# Substitutions in a minibinder against a bacterial F-box associated domain-containing protein

Target sequence: MAKFRAIHTIELKFDVDREEFEQFMLKEFLPAIKALPGCMDAELLRGYKGDLPGVARSKVDYAWITLWESVEANNKVWSRDGKHYTPESIMRVNAKLYHYAVNYTLVGGFEVVEG

Starting binder, 94 residues: MKKEVKKLLEEAREVLYKAYDLLNDKDQPQDDEYENKLRFTLFSLMYVLFKLIDKLEEAVKNGEETKKIEKAIKKIIKAIKKVIKALKEYYESQ

Here is the predicted structure of the unmutated complex.
């Protein structure tokens, strides 16, 4: 089965301490995601805002990306009885994330193409 | 754990799931200032409720008095329900 990636972007509120947000993501948010069955990896990405020639700049402050064993593994985590479901452990960290974020967007889910 | 505390914790979790179901926005942009204010208020109240749930469970574990925490939880549940209602009315008026 193809591995599956989900990508989200985050824009922070104006006065948020970026180091505090990064520590929350690294120590609380991403570990809660990585603890879910079938999650192989979860990574926080800081948007590049510099001006080095040839380097793409990010329009968003951050992204976080996950890797799952399959689309089915991802579905099993996020559904129950044929409906979208979020475990309490994830509701907790999502609620805290919105204290930092002004925008939080699901870019989408992507199956990994092998070879 | 006392029956009334267990029932309150169940009610708190039920309202959290209701709030989260309403807030679960599958990639649709939210550019209305009133809607965004209600949504962020709801998330903030949910965060407070999660913290109060943790305090209640710890107080029960330690054999401490729970009545003040229970009162706070009931107040937050009521506030969450009001915001849920306001959001539902907003969505129905669109």
């Amino acid at each position: 089965m193809a591995k599956f990636r989900a990508i989200h972007t985050i824009e922070l509120k104006f006065d948020v301490d970026r180091e505090e947000f990064e520590q929350f993501m690294l120590k609380e948010f991403l570990p809660a995601i990585k603890a879910l069955p079938g999650c192989m990896d979860a990574e926080l990405l800081r948007g590049y805002k510099g001006d080095l020639p040839g380097v793409a700049r990010s329009k968003v402050d951050y992204a976080w990306i996950t890797l799952w064993e399959s689309v089915e593994a991802n579905n099993k985590v996020w559904s129950r009885d044929g409906k979208h479901y979020t475990p309490e452990s994830i509701m907790r960290v999502n609620a805290k994330l919105y204290h930092y974020a002004v925008n939080y967007t699901l870019v989408g889910g992507f199956e990994v193409v092998e070879g | 754990m006392k029956k009334e505390v267990k029932k309150l914790l169940e009610e708190a979790r039920e309202v959290l799931y209701k709030a989260y179901d309403l807030l679960n926005d599958k990639d649709q942009p939210q550019d209305d200032e009133y809607e965004n204010k209600l949504r962020f208020t709801l998330f903030s109240l949910m965060y407070v409720l999660f913290k109060l749930i943790d305090k209640l469970e710890e107080a029960v574990k330690n054999g401490e008095e729970t009545k003040k925490i229970e009162k706070a939880i009931k107040k937050i549940i009521k506030a969450i329900k009001k915001v849920i209602k306001a959001l539902k009315e907003y969505y129905e008026s669109q």

The site centres on a target helix running from E88 to H99. On binder helix 1, R13 pairs with target E88, Y17 and Y20 lie against target M91 and the preceding loop, and N24 hydrogen-bonds to target H84. Binder helix 2 lines the target helix with F40, F43, Y47 and F50, while its D54 pairs with target R92.

All structures and binding outcomes here are computed predictions, with no assay behind them. Each candidate derives from the parent sequence, meaning the best design so far.

## 1. F40I/F43R/I53W

F40I/F43R/I53W is predicted to destabilize the complex severely. Binder F40 and F43 both meet target Y98 in the parent sequence, while I53 grazes target R92. The candidate cannot be placed reliably, so lost aromatic packing is only a possible cause.

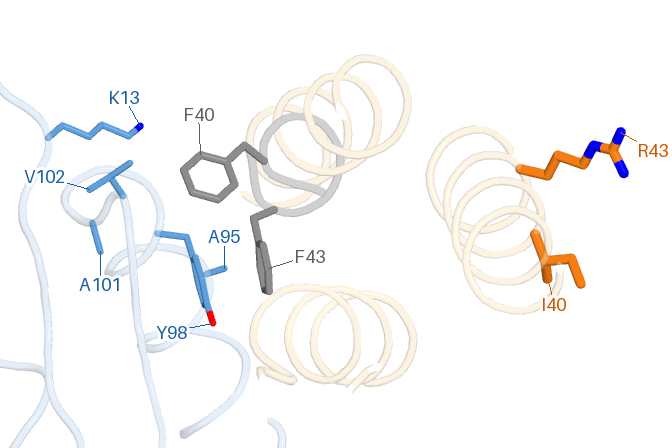
F40I/F43R overlaid on the parent pose, with old side chains gray, new ones orange, and target residues including Y98 and V102 blue. These views use one predicted model apiece and draw its polar contacts as dashes; the text goes by what most predictions agree on, which may be fewer bonds.

## 2. D27H/Y47Q/F50W

With D27H/Y47Q/F50W, the modelled interface deteriorates and the pose becomes uncertain. Binder loop residue D27 has no steady partner, so suspicion falls on replacing Y47, which covers target A95, K96 and H99, or enlarging F50, which covers target E88, M91 and R92.

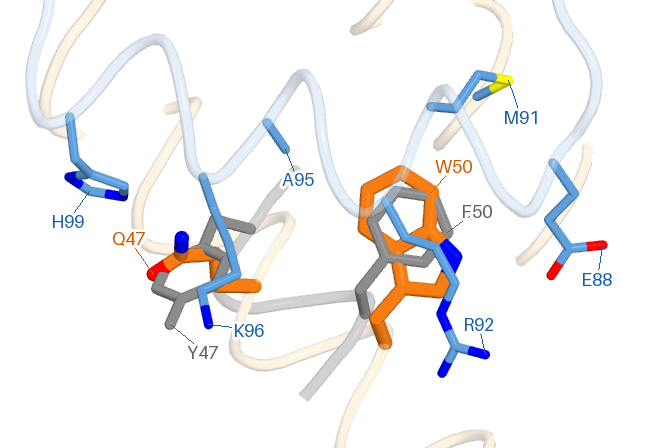
Y47Q/F50W beside target M91, R92, K96 and H99.

## 3. Y20H/F50W/D54A

Y20H/F50W/D54A is predicted to be highly damaging, and no dependable pose emerges. It alters two binder rings around target M91 and removes the charge that pairs with target R92; any of these could contribute.

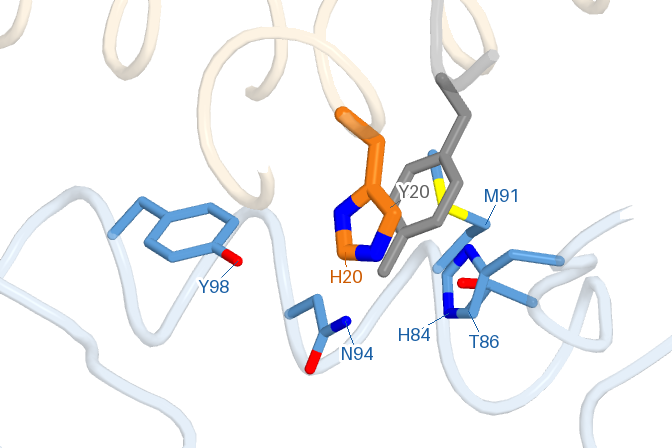
Y20H near target T86, M91 and N94.

## 4. L16F/K26A

L16F/K26A is predicted to destabilize the complex. On binder helix 1, L16 only brushes target M91 and K26 has no lasting contact. The new placement is uncertain, and these sparse contacts do not explain the loss.

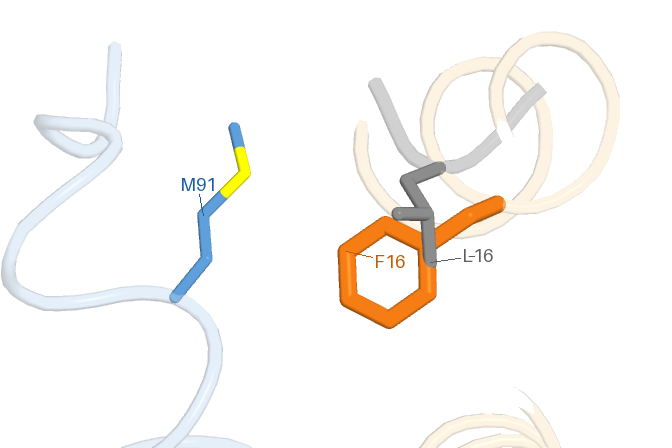
L16F next to target M91.

## 5. Y20F/R39K/F40Q

With Y20F/R39K/F40Q, the modelled interface improves, and this becomes the parent sequence. Binder F20 gives up a hydrogen bond to target N94 but still rests against target T86, M91 and N94. Binder Q40 trades packing against target Y98 and V102 for hydrogen bonds to the target backbone at A101 and V102, which an amide is well suited to make. Binder position 39 stays out of steady contact. No single substitution can be credited.

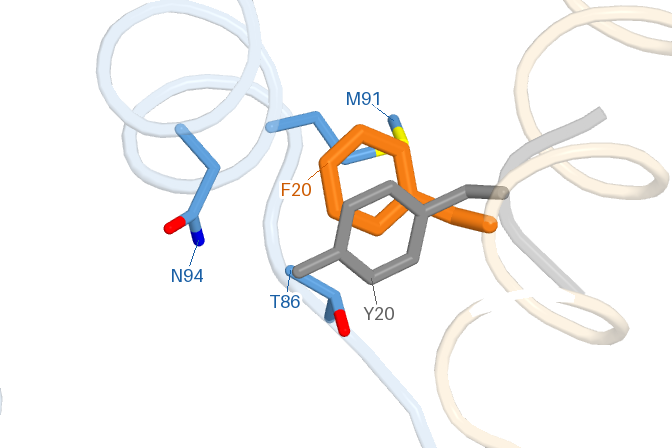
Y20F with target T86, M91 and N94.

## 6. Q28Y/E57K

Q28Y/E57K is predicted to be damaging. Neither original residue has a steady partner; the new binder Y28 reaches target L106, while K57 remains free. The pose shifts and binder F50 loses target E88, so the added loop contact may come at the expense of fit elsewhere.

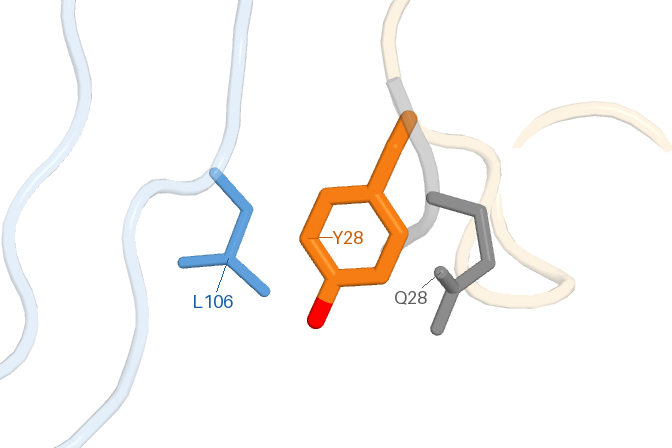
Q28Y beside target L106.

## 7. Q40K/M46K

Under Q40K/M46K, the modelled interface deteriorates sharply, leaving no reliable pose. The binder loses the Q40 amide that bonds to the target backbone, along with M46, which skims target A95. Positive charge near target K13, or the cost of burying lysine, may be responsible.

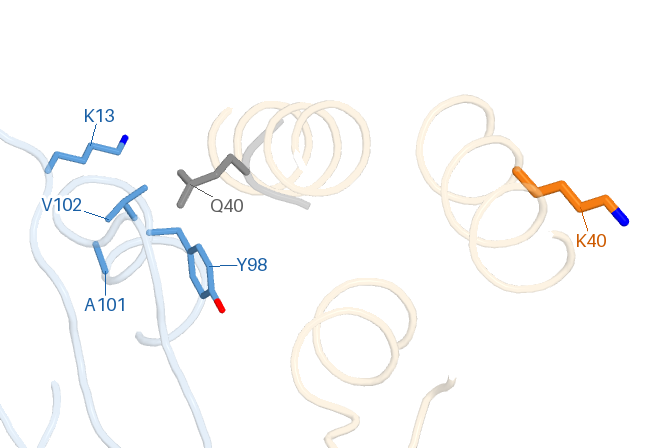
Q40K overlaid on the parent pose, near target K13, Y98, A101 and V102.

## 8. R13T/Q40H/Y47T

R13T/Q40H/Y47T is predicted to destabilize the complex greatly, and its contacts cannot be assigned. Besides the change to the binder's backbone-bonding Q40, threonine can neither form a salt bridge with target E88 nor, presumably, span target A95 and K96 as tyrosine does.

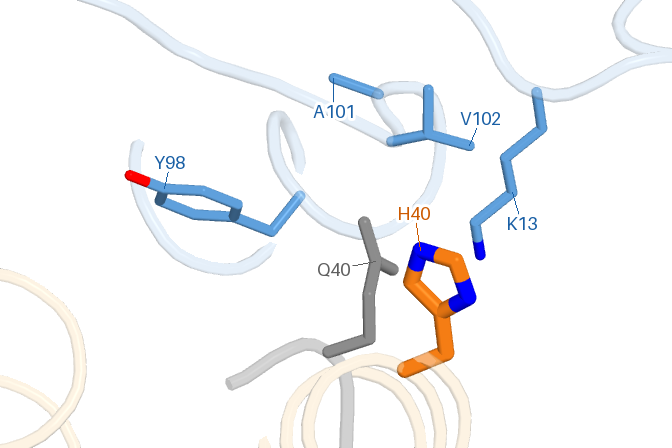
Q40H near target Y98, A101 and V102.

## 9. F20I/M46L

F20I/M46L is predicted to be damaging. Binder I20 keeps target M91 but loses target T86 and N94, and binder Y17 also loses packing. Binder L46 grazes target A95 just as methionine does. A broad ring seems to fill position 20 better than a short, branched chain.

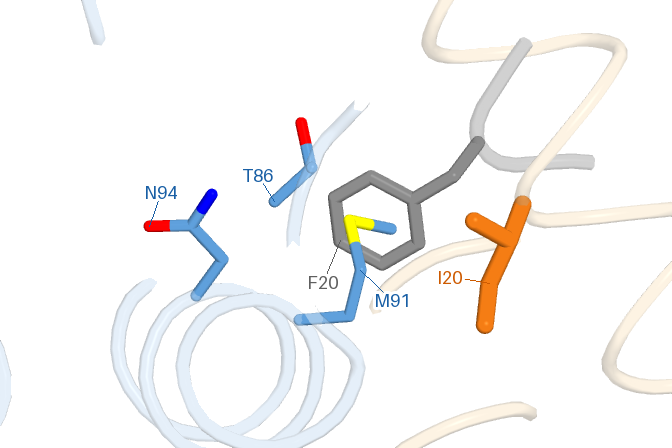
F20I with target T86, M91 and N94.

## 10. Q40M/Y47W/D54E

With Q40M/Y47W/D54E, the modelled interface deteriorates severely. The substitutions alter binder helix 2 where it bonds to the backbone of target A101 and V102, covers target A95 and K96, and pairs with target R92. Without a trustworthy pose, the cause stays open.

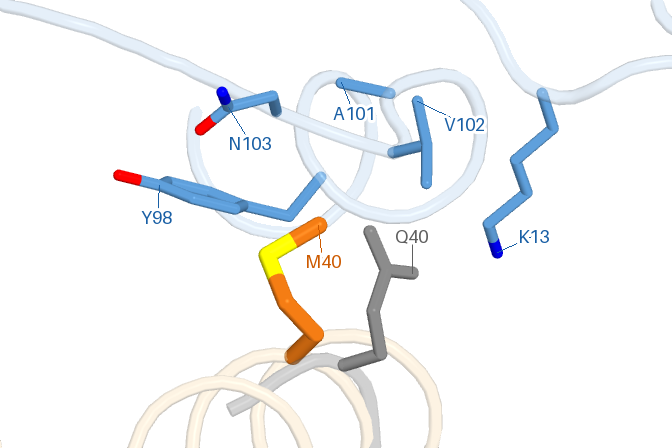
Q40M near target Y98, A101, V102 and N103.

## 11. L16K/D27P/F50L

L16K/D27P/F50L is predicted to be very damaging, with no settled placement. Binder L16 and D27 make only glancing contacts, with target M91 and L106 respectively, whereas F50 packs broadly. Losing that ring, placing charge near target M91 or stiffening the binder loop could each matter.

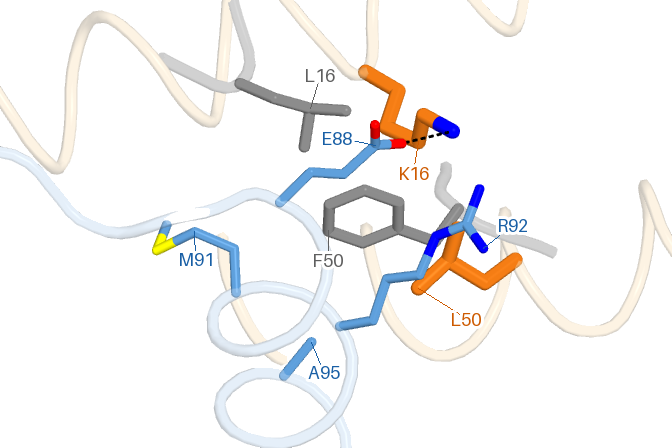
L16K/F50L around target E88, M91, R92 and A95.

## 12. Y17F/F43M

Y17F/F43M is predicted to destabilize the complex. Lacking the hydroxyl, binder F17 loses the hydrogen bond to target Y85 and only skims target Y85 and M91. Binder M43 retains target Y98 and adds target A95, so the contacts point tentatively to position 17.

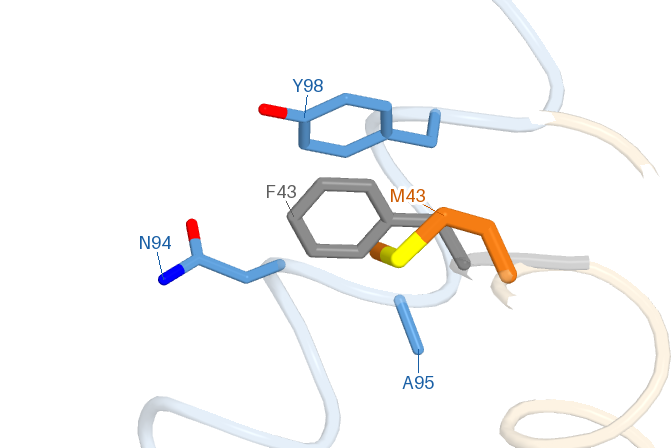
F43M beside target N94, A95 and Y98.

## 13. F43Y/Y47R

With F43Y/Y47R, the modelled interface deteriorates. Binder Y43 still meets target Y98, while R47 keeps target A95 and K96, adds target H99 and bonds to the target A95 backbone. These contacts do not explain the decline, though arginine beside target K96 may carry an electrostatic cost.

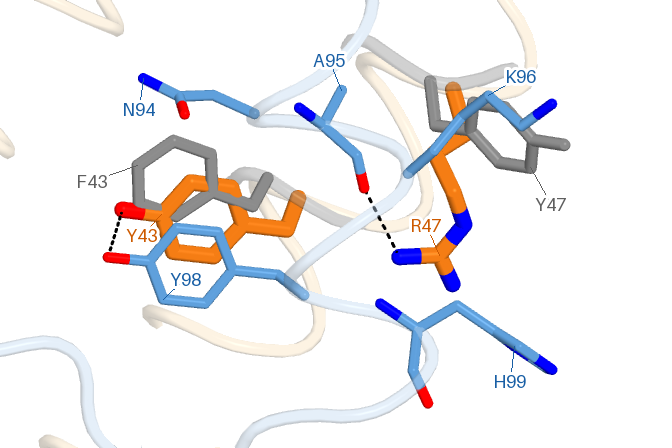
F43Y/Y47R along target A95, K96, Y98 and H99.

## 14. Q40R/D54E

Q40R/D54E is predicted to destabilize the complex strongly, and no clear pose results. Arginine replaces the binder's backbone-bonding amide with a positive charge near target K13, echoing candidate 7. Lengthening binder D54 might also disturb its pairing with target R92.

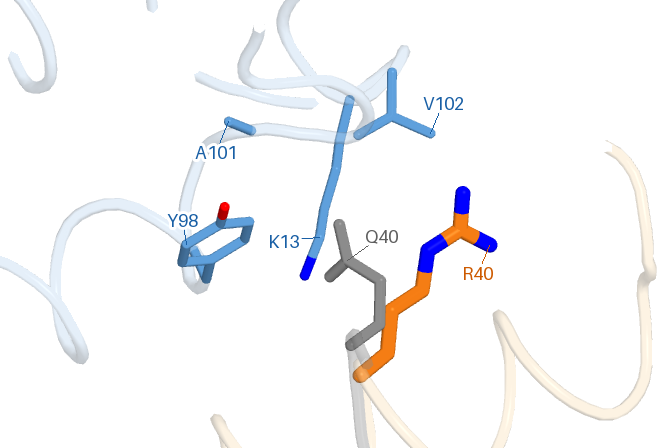
Q40R near target K13, Y98, A101 and V102.

## 15. N36W/Q40I

N36W/Q40I is predicted to be damaging. Where binder N36 hardly reaches target N103, W36 lies against target Y98 and N103 and bonds to the target V102 backbone. Binder I40 exchanges its predecessor's hydrogen bonds for contact with target Y98, and binder R13 loses its salt bridge to target E88. These losses may outweigh the added packing.

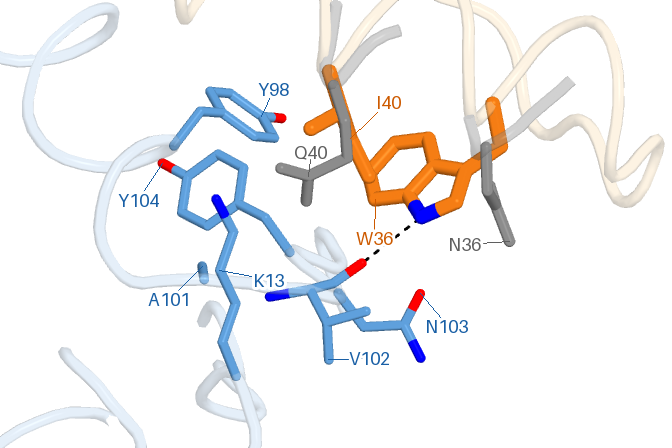
N36W/Q40I with target Y98, V102 and N103.

## 16. F20Y/F43G

F20Y/F43G is predicted to be tolerated, with essentially no change, and is not carried forward. Binder Y20 regains its hydrogen bond to target N94. Binder G43 leaves target Y98 almost untouched, but binder L23 now meets that ring. Either F43 is dispensable or the gains offset its removal.

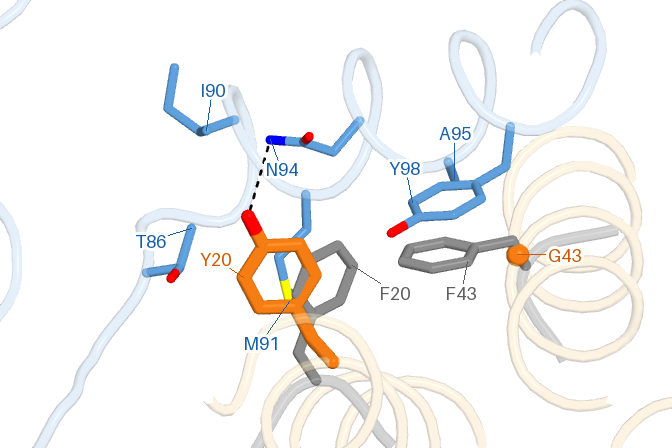
F20Y/F43G beside target M91, N94, A95 and Y98.

## 17. Q40F/Y47D/F50W

Under Q40F/Y47D/F50W, the modelled interface deteriorates greatly and the placement is unresolved. Binder F40 is accommodated in the starting design, so likelier causes are the lost ring over target A95 and K96 or the bulkier one against target M91 and R92.

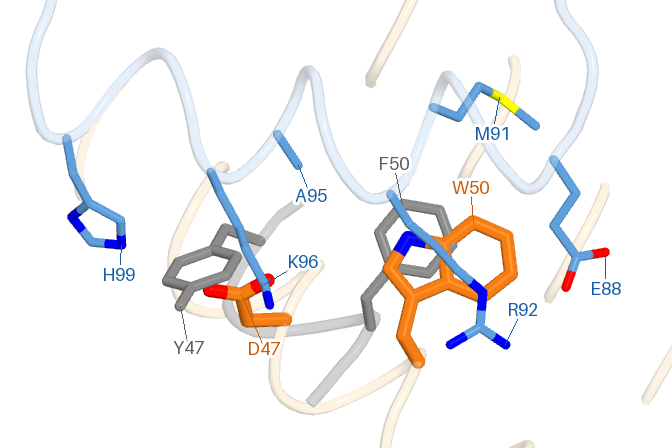
Y47D/F50W near target M91, R92, A95 and K96.

## 18. Y17K/F20Y/Q40M

Y17K/F20Y/Q40M is predicted to be severely damaging, with no reliable pose. Binder Y20 is accommodated in earlier designs. Removing the binder Y17 ring from target Y85 and M91 is a plausible cause, although replacing the Q40 amide may contribute.

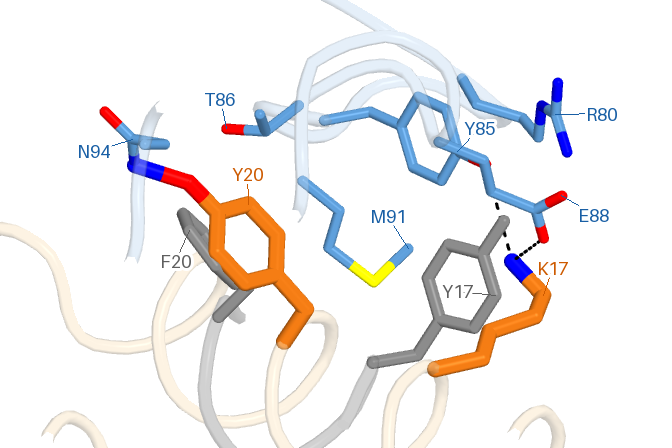
Y17K/F20Y around target Y85, T86, M91 and N94.

## 19. Q40M/F43G

Q40M/F43G is predicted to stabilize the complex greatly and becomes the parent sequence. In place of backbone hydrogen bonds, binder M40 nestles among target Y98, A101, V102, N103 and Y104, while G43 only grazes target A95 and Y98. The pose shifts: binder F20 reaches target W78, L23 meets target Y98, and D27 hydrogen-bonds to target H8, although Y17 and N24 lose some target loop contacts.

Removing the binder F43 ring may make room for flexible, nonpolar methionine to settle in. That would fit candidates 10 and 18, which combine M40 with F43, but both carry other substitutions, so the coupling remains an inference.

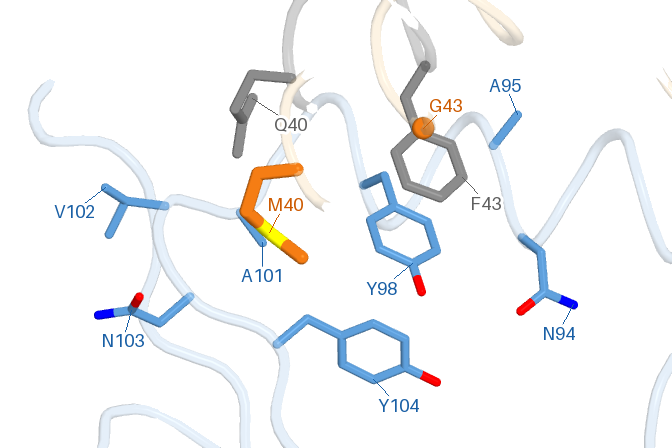
Q40M/F43G with target A95, Y98, A101, V102, N103 and Y104.

## The final design and what the target favors

Candidate 19 is the best overall. It carries Y20F/R39K/F40M/F43G relative to the start, and its confidently modelled interface is greatly improved.

Final binder: MKKEVKKLLEEAREVLYKAFDLLNDKDQPQDDEYENKLKMTLGSLMYVLFKLIDKLEEAVKNGEETKKIEKAIKKIIKAIKKVIKALKEYYESQ

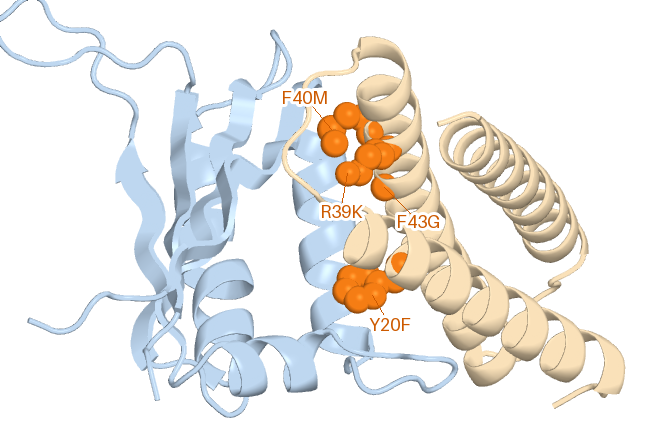
The final complex, with the target pale blue, the binder pale orange and side chains that differ from the start as orange spheres.

The predictions favor aromatic side chains along the target helix: binder Y17, F20 or Y20, and F50 around target M91, and Y47 over target A95, K96 and H99. Salt bridges from binder R13 to target E88 and from binder D54 to target R92 border this patch. At the edges of the final interface, binder D25 pairs with target R80, and the binder loop rests on target L106 and V107.

Near target Y98 and the adjoining strand, the favored combination is methionine at binder position 40 with glycine at 43. The predictions argue against positive charge at binder position 40, nonaromatic residues at 17, 20, 47 or 50, tryptophan at 50, and changes to R13 or D54. Each caution rests on candidates with several substitutions, so individual effects remain uncertain.